# Side-chain edits in a minibinder designed against ComE1

The target is the putative DNA uptake protein ComE1 from Gammaproteobacteria.

Target sequence: MTTQTDSQVAPAMMGDKLNINIATASEIQKSLTGIGAKKAEAIVQYREKHGNFTNAEQLLEVQGIGKATLEKNRDRIIF

Starting binder sequence: SNGMSVRELARILDGARGLSEAEVEMLQDLFDDFMERKANRLYDMKKRGAPRRALRRVRREIYRAIRAYRRFARRYGVSEKLANDYAEIINEF

The two are predicted to dock like this:
Amino acid sequence: MTTQTDSQVAPAMMGDKLNINIATASEIQKSLTGIGAKKAEAIVQYREKHGNFTNAEQLLEVQGIGKATLEKNRDRIIF
Amino acid sequence: SNGMSVRELARILDGARGLSEAEVEMLQDLFDDFMERKANRLYDMKKRGAPRRALRRVRREIYRAIRAYRRFARRYGVSEKLANDYAEIINEF
Repeated sequence: MTTQTDSQVAPAMMGDKLNINIATASEIQKSLTGIGAKKAEAIVQYREKHGNFTNAEQLLEVQGIGKATLEKNRDRIIF
Repeated sequence: SNGMSVRELARILDGARGLSEAEVEMLQDLFDDFMERKANRLYDMKKRGAPRRALRRVRREIYRAIRAYRRFARRYGVSEKLANDYAEIINEF
């Protein structure tokens, strides 16, 4: 019970990190910098088409995500 | 949008009037795509050891587009999140 008393923790969050493979587009958009609605939806579509992400560099394959944005968010993402 | 200068983008955003909802979304996407390319350029420049004055020059150009986007966003009642996010990203450089 006490591990769930923080009602603001979304299922995809573990501490301050986001599991990119289970996060909703809304959770992605809220948690990551430089990731608006368009990019968040693209991430979800990418993983549904190509399977779960296994590393951060795969995010560069998502249209609209570049190196600066990835580096800004890298330490907030788990797989 | 390919080959467009930051000043051209800023002029488009500042001059936008009478846009449909779809056209507003197109300009938001244009801004997002353009800024991602510029942020990536800054990242590459820093990785290559570009002089600080060169980084500052590119950052100043990017801030012109950010300010234009904020004016555009306020005019059309849309979120400034993209501008705020890119300001945060480019401040790393």

All structures and effects on binding described here are computational predictions, not measurements.

## 1. D85Y

With D85Y, the binder's predicted hold on the target is far looser than that of the starting design, the initial baseline. Binder Asp85, in helix 4, rests against target Thr33 and Gly34 and hydrogen-bonds to the Gly34 backbone. The variant cannot be placed reliably on the target, perhaps because an aromatic ring is too large for this close approach to a loop.

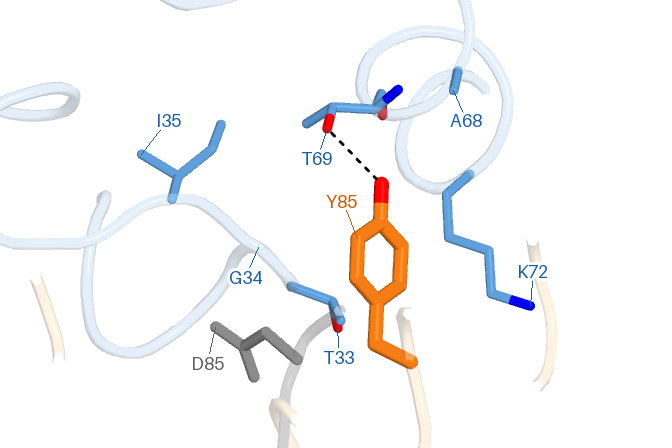
D85Y near target Thr33 and Gly34, with the old side chain in gray, the new one in orange and target residues in blue. Dashes in these pictures mark polar contacts in a single prediction; the description keeps to bonds found in a majority of the models.

## 2. Y43Q

Applied to the baseline, Y43Q is predicted to disfavor binding strongly. Binder Tyr43, in helix 2, lies against target Lys67, Ala68 and Glu71, whereas glutamine only grazes the first two. The broad ring probably covers this helical surface in a way that a flexible amide cannot.

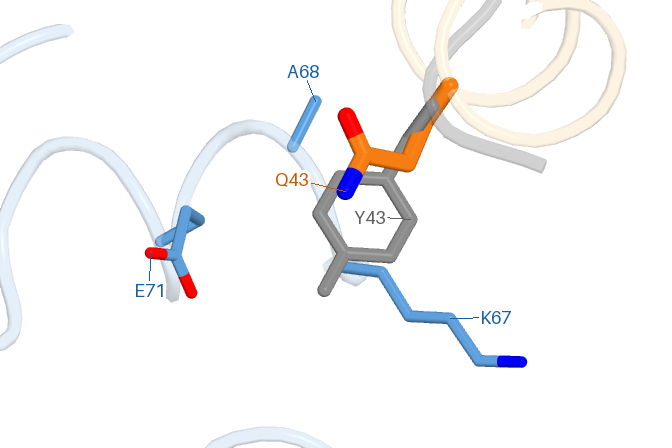
Y43Q beside target Lys67, Ala68 and Glu71.

## 3. E36K+Y43H

Calculations indicate that E36K+Y43H greatly disfavors complex formation. Binder Glu36, in helix 2, forms a salt bridge with target Lys39, contacts Gly64 and Ile65, and hydrogen-bonds to Thr69 and the Gly66 backbone. The variant has no dependable binding geometry. Charge reversal beside target Lys39 is a plausible cause, but the simultaneous replacement of binder Tyr43 with a smaller ring may also contribute.

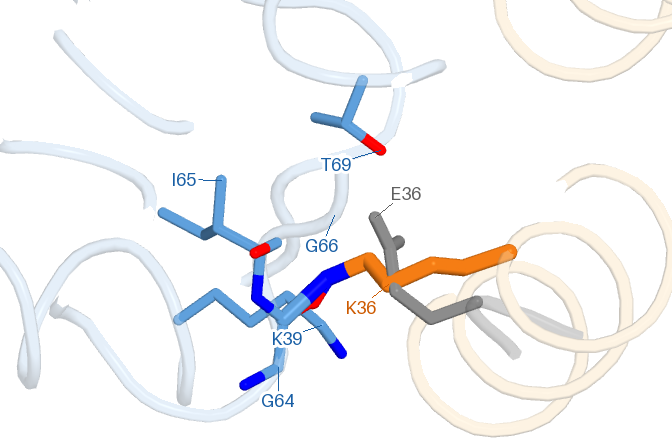
E36K among target Lys39, Gly64, Ile65, Gly66 and Thr69.

## 4. D29W+E88N

D29W+E88N seems not to matter for predicted binding and is not retained. In binder helix 2, Trp29 contacts target Lys38, as Asp29 does. In helix 4, binder Asn88 gives up the glutamate's salt bridge to target Lys72 and scarcely reaches that residue. The bridge appears dispensable, unless the tryptophan compensates for it.

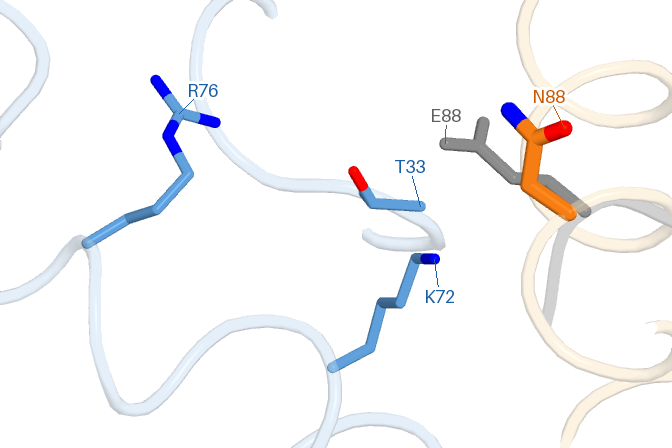
E88N with target Thr33, Lys72 and Arg76.

## 5. N40L

The binder with N40L is expected to roughly match the baseline, which stays unchanged. Binder Asn40, in helix 2, hydrogen-bonds to the backbone of target Lys67. A leucine side chain cannot do so and only brushes target Lys67 and Ala68. Elsewhere, binder Tyr86 gains contact with target Gly34, possibly offsetting the loss.

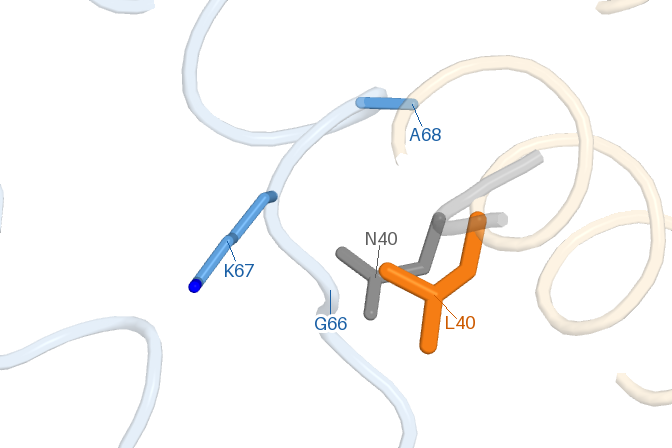
N40L next to target Gly66, Lys67 and Ala68.

## 6. I89R

For I89R, the computed verdict is far worse binding. Binder Ile89, in helix 4, sits against target Thr33 and Lys72, and the arginine variant yields no trustworthy arrangement of the complex. A long, positively charged side chain probably suits neither the available space nor the neighboring lysine.

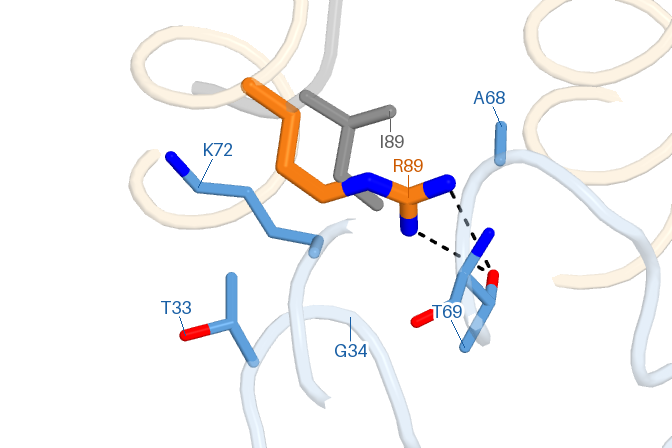
I89R amid target Thr33, Ala68, Thr69 and Lys72.

## 7. D29W+F93T

With D29W+F93T, the modelled hold is neither appreciably tighter nor looser, and the pair is set aside. Binder Trp29 again contacts target Lys38. Binder residue 93, in the terminal loop, only skims target Ala68 as either phenylalanine or threonine, while binder Glu92 gains packing against target Lys72. Both edited positions appear tolerant.

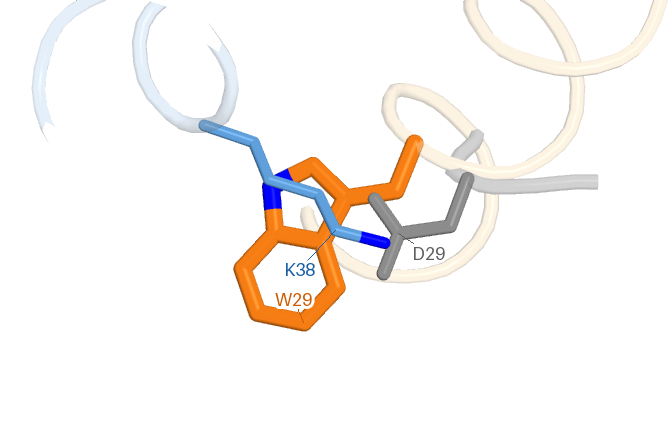
D29W beside target Lys38.

## 8. D29E+I89A

Introduced into the baseline, D29E+I89A heavily disfavors predicted binding and leaves the binder's placement uncertain. Binder Glu29 preserves the negative charge, whereas Ala89 removes most of the side chain that meets target Thr33 and Lys72. Since binder position 29 accepts tryptophan in other variants, lost packing at 89 is the likelier cause, although I89A is not tested alone.

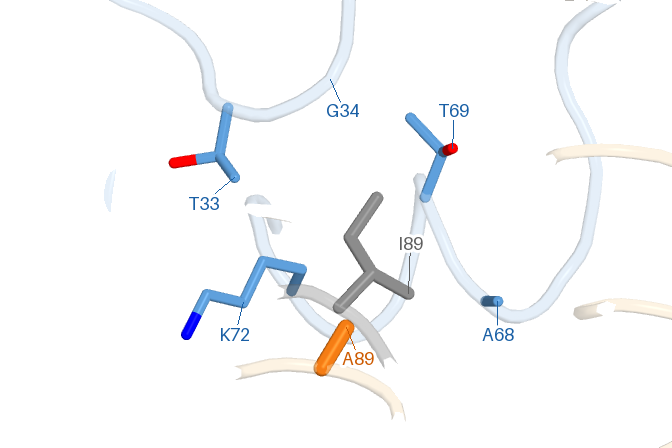
I89A amid target Thr33, Ala68, Thr69 and Lys72.

## 9. E92M

Calculations indicate that E92M favors complex formation, and this variant becomes the baseline. Binder Glu92, in helix 4, forms a salt bridge with target Lys72; methionine instead lies across target Ala68, Glu71 and Lys72. Even charged side chains have nonpolar stems, and covering these may be worth more than an exposed ion pair that competes with water.

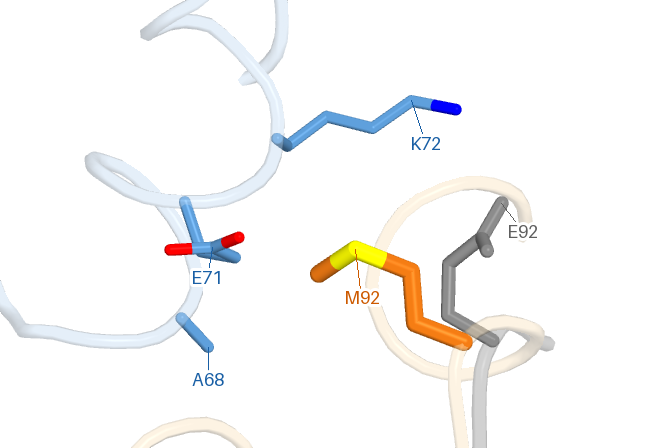
E92M against target Ala68, Glu71 and Lys72.

## 10. Y43D+K81R

Y43D+K81R seems to hurt predicted binding severely. In binder helix 4, Lys81 hydrogen-bonds to the backbone of target Gln29, and arginine extends this bonding to Leu32 and Ile35. Binder Asp43, however, hardly reaches target Lys67 and Ala68, and binder Asp44 loses its salt bridge to that lysine. Given Y43Q, removal of the ring probably outweighs anything the arginine adds.

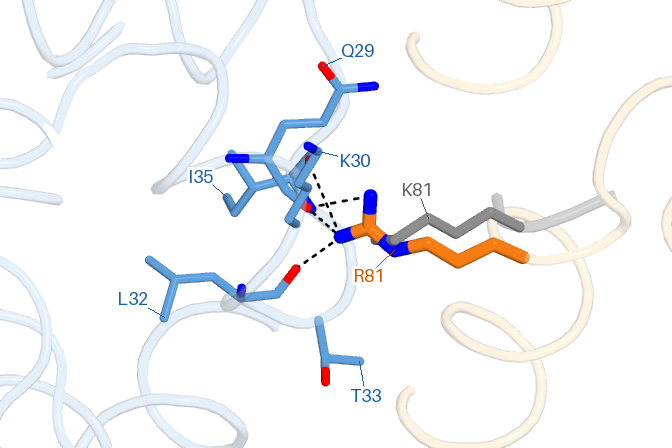
K81R alongside target Gln29, Lys30, Leu32 and Ile35.

## 11. D32S+M35A

The binder with D32S+M35A is predicted to outbind the baseline, so both helix 2 edits are carried forward with E92M. Binder Ser32 replaces the aspartate's salt bridge to target Lys39 with a hydrogen bond. Binder residue 35 has no persistent target contact before or after, while binder Tyr86 gains packing against target Gly34. Smaller side chains may let the surfaces settle together, but neither edit can be credited separately, and the same Tyr86 contact accompanies N40L without a net gain.

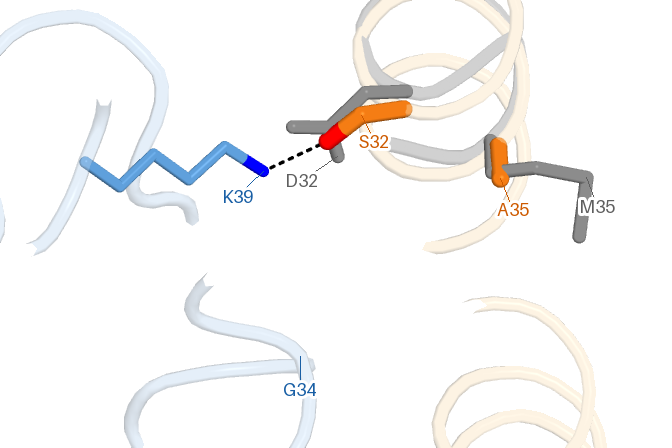
D32S+M35A with target Gly34 and Lys39.

## 12. E36Q+K81E

For E36Q+K81E, the prediction is far worse binding. Binder Gln36 still hydrogen-bonds to target Gly66 and Thr69 but lacks the salt bridge to Lys39. Binder Glu81 loses the lysine's contact with target Lys30 and its bonds to the Gln29 and Leu32 backbone, consistent with a carboxylate being unable to donate hydrogen bonds. Binder Met92 also loses contact with target Ala68. Either edit could be responsible.

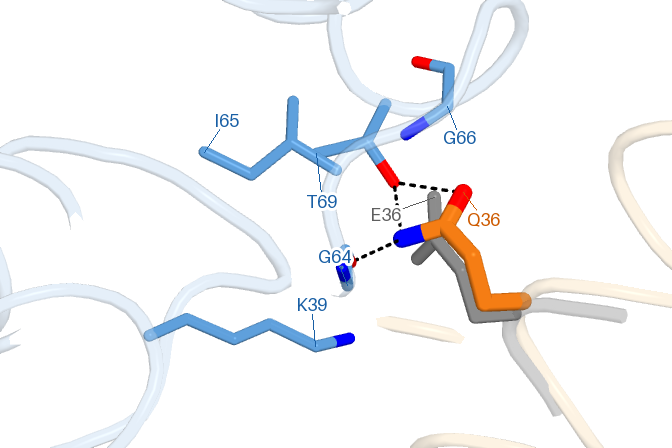
E36Q among target Lys39, Gly64, Ile65, Gly66 and Thr69.

## 13. N40D

With N40D, the computed hold on the target is about the same, and the edit is not adopted. In this baseline, binder Asn40 touches target Gly66 and hydrogen-bonds to the backbone of Lys67 and Ala68. Aspartate keeps only the Lys67 bond. Together with N40L, this suggests that these contacts contribute little on balance.

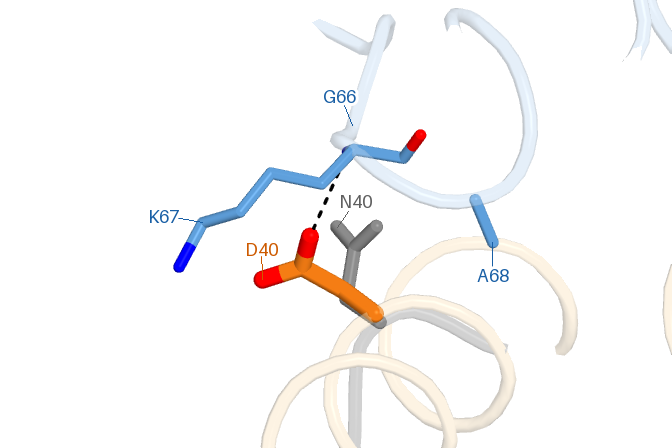
N40D next to target Gly66, Lys67 and Ala68.

## 14. Y43N+M92V

Applied to the baseline, Y43N+M92V is expected to disfavor binding sharply. Binder Asn43 still meets target Lys67 and Ala68, though with a smaller side chain than tyrosine. Binder Val92 loses the methionine's contacts with target Ala68, Glu71 and Lys72, presumably for lack of reach. Both edits may thin the packing over the same target helix.

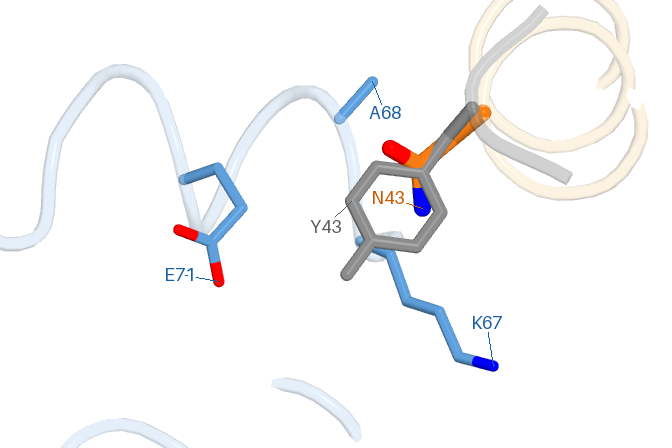
Y43N beside target Lys67, Ala68 and Glu71.

## 15. E36W+A39W

Calculations indicate that E36W+A39W strongly disfavors complex formation. Tryptophan removes the binder Glu36 carboxylate that engages target Lys39, Gly66 and Thr69, and a second large ring replaces binder Ala39, which lies in helix 2 just within reach of target Ala68. No reliable complex emerges, so lost polar bonds and crowding remain conjectures.

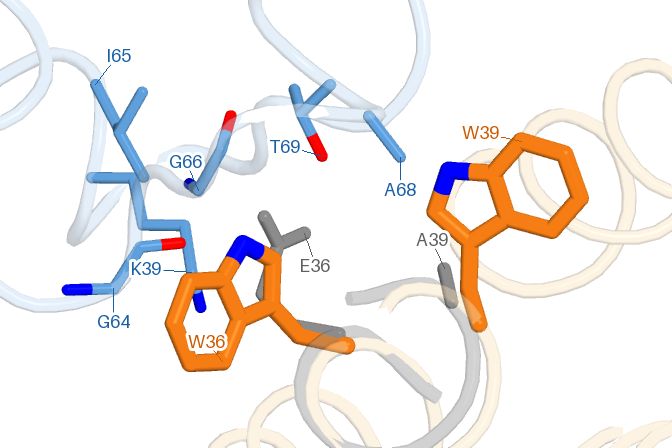
E36W+A39W with target Lys39, Gly66, Ala68 and Thr69.

## 16. D85E

D85E seems to hurt modelled binding. Binder Glu85 retains the aspartate's contacts with target Thr33 and Gly34, including the backbone hydrogen bond, but binder Lys81 loses its bond to the backbone of target Leu32. The extra methylene may shift helix 4 against this loop. As with the more damaging D85Y, size appears to matter.

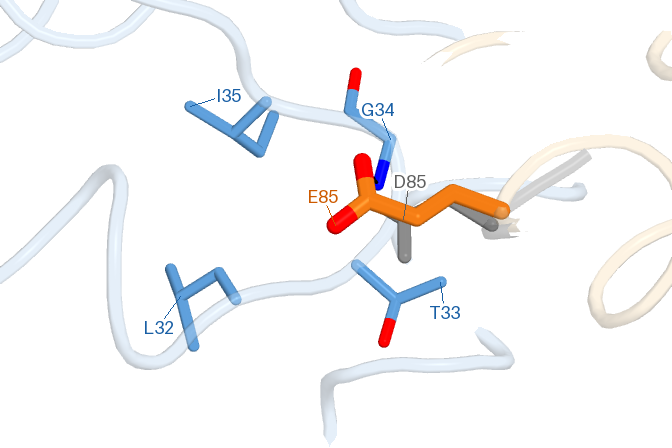
D85E along target Leu32, Thr33, Gly34 and Ile35.

## 17. N40D+F93P

The binder with N40D+F93P is predicted to roughly equal the baseline and does not replace it. Binder Asp40 again bonds only to the backbone of target Lys67, and binder Pro93 gives up the contact that phenylalanine makes with target Ala68 in this baseline. That terminal contact appears expendable.

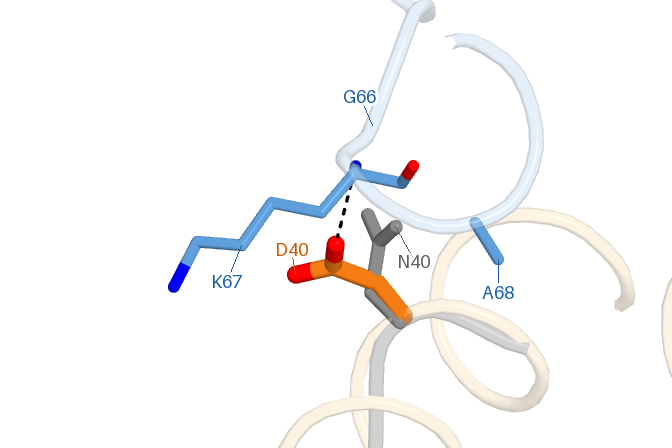
N40D, from N40D+F93P, with target Gly66, Lys67 and Ala68.

## 18. N40D+A65G

For N40D+A65G, the computed verdict is no real difference, and the baseline stands. Binder Asp40 keeps its bond to target Lys67, while binder position 65, in helix 3, makes no lasting target contact as either residue. Glycine can destabilize helices, but no such cost is evident in this outcome.

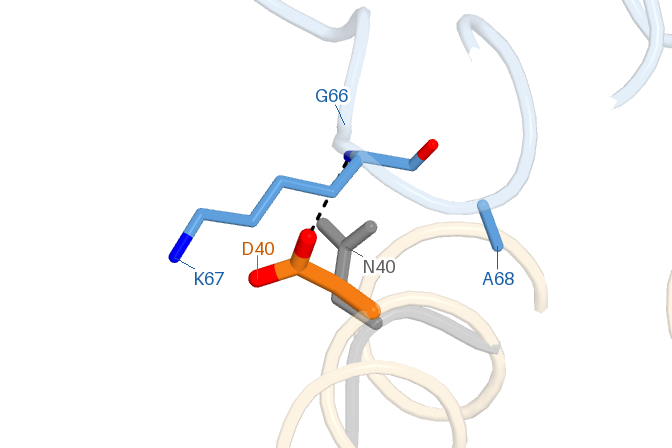
N40D, from N40D+A65G, with target Gly66, Lys67 and Ala68.

## 19. E61Q

With E61Q, the predicted hold is essentially unchanged, and the edit is not kept. Neither glutamate nor glutamine at this position in binder helix 3 consistently touches the target, which probably explains why removing the charge matters so little.

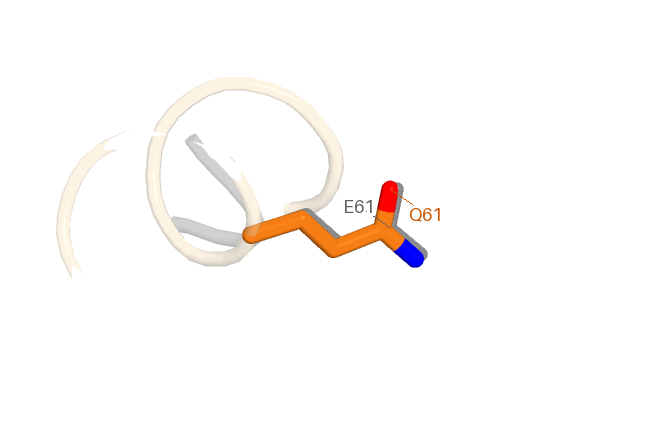
E61Q, with no target residue near enough to draw.

## The resulting design and the preferences of ComE1

The best design overall carries D32S+M35A+E92M. It is predicted to bind far better than the starting design, with a confidently modelled interface.

Final sequence: SNGMSVRELARILDGARGLSEAEVEMLQDLFSDFAERKANRLYDMKKRGAPRRALRRVRREIYRAIRAYRRFARRYGVSEKLANDYAEIINMF

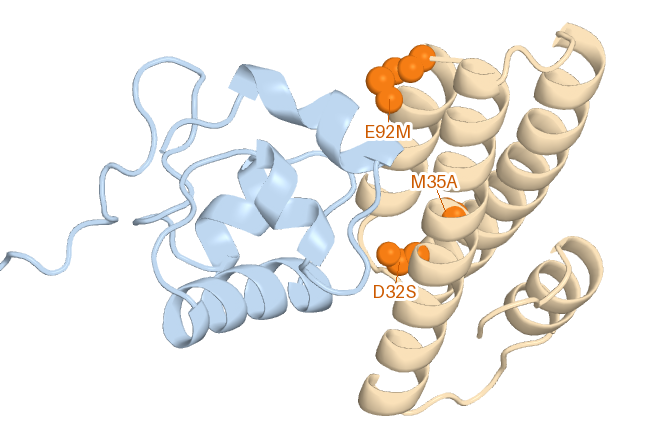
The final complex, with the target in pale blue, the binder in pale orange and side chains that differ from the start as orange spheres.

The predictions favor a binder whose helices 2 and 4 offer well-fitted polar groups to the target's loops. Binder position 36 suits a glutamate, which links target Lys39 with Gly66 and Thr69, although its replacements are all tested alongside other edits. Binder position 85 prefers a short aspartate against target Gly34, and position 81 probably a hydrogen-bond donor such as lysine. The small binder residues Ser32 and Ala35 are favored as a pair.

Along the target helix from Lys67 to Lys72, the predictions favor substantial packing from the binder: an aromatic tyrosine at 43, a branched, nonpolar isoleucine at 89 and a long, flexible methionine at 92. Binder positions 29, 40, 88 and 93 appear more permissive.

They argue against enlarging binder Asp85, shrinking Tyr43 or placing arginine at 89 and, on the evidence of paired edits, against shortening residues 89 and 92 or removing the negative charge at 36. Although the site is rich in lysine, more salt bridges are not necessarily better: both predicted improvements involve exchanging an acidic binder residue for a neutral one that still engages the target.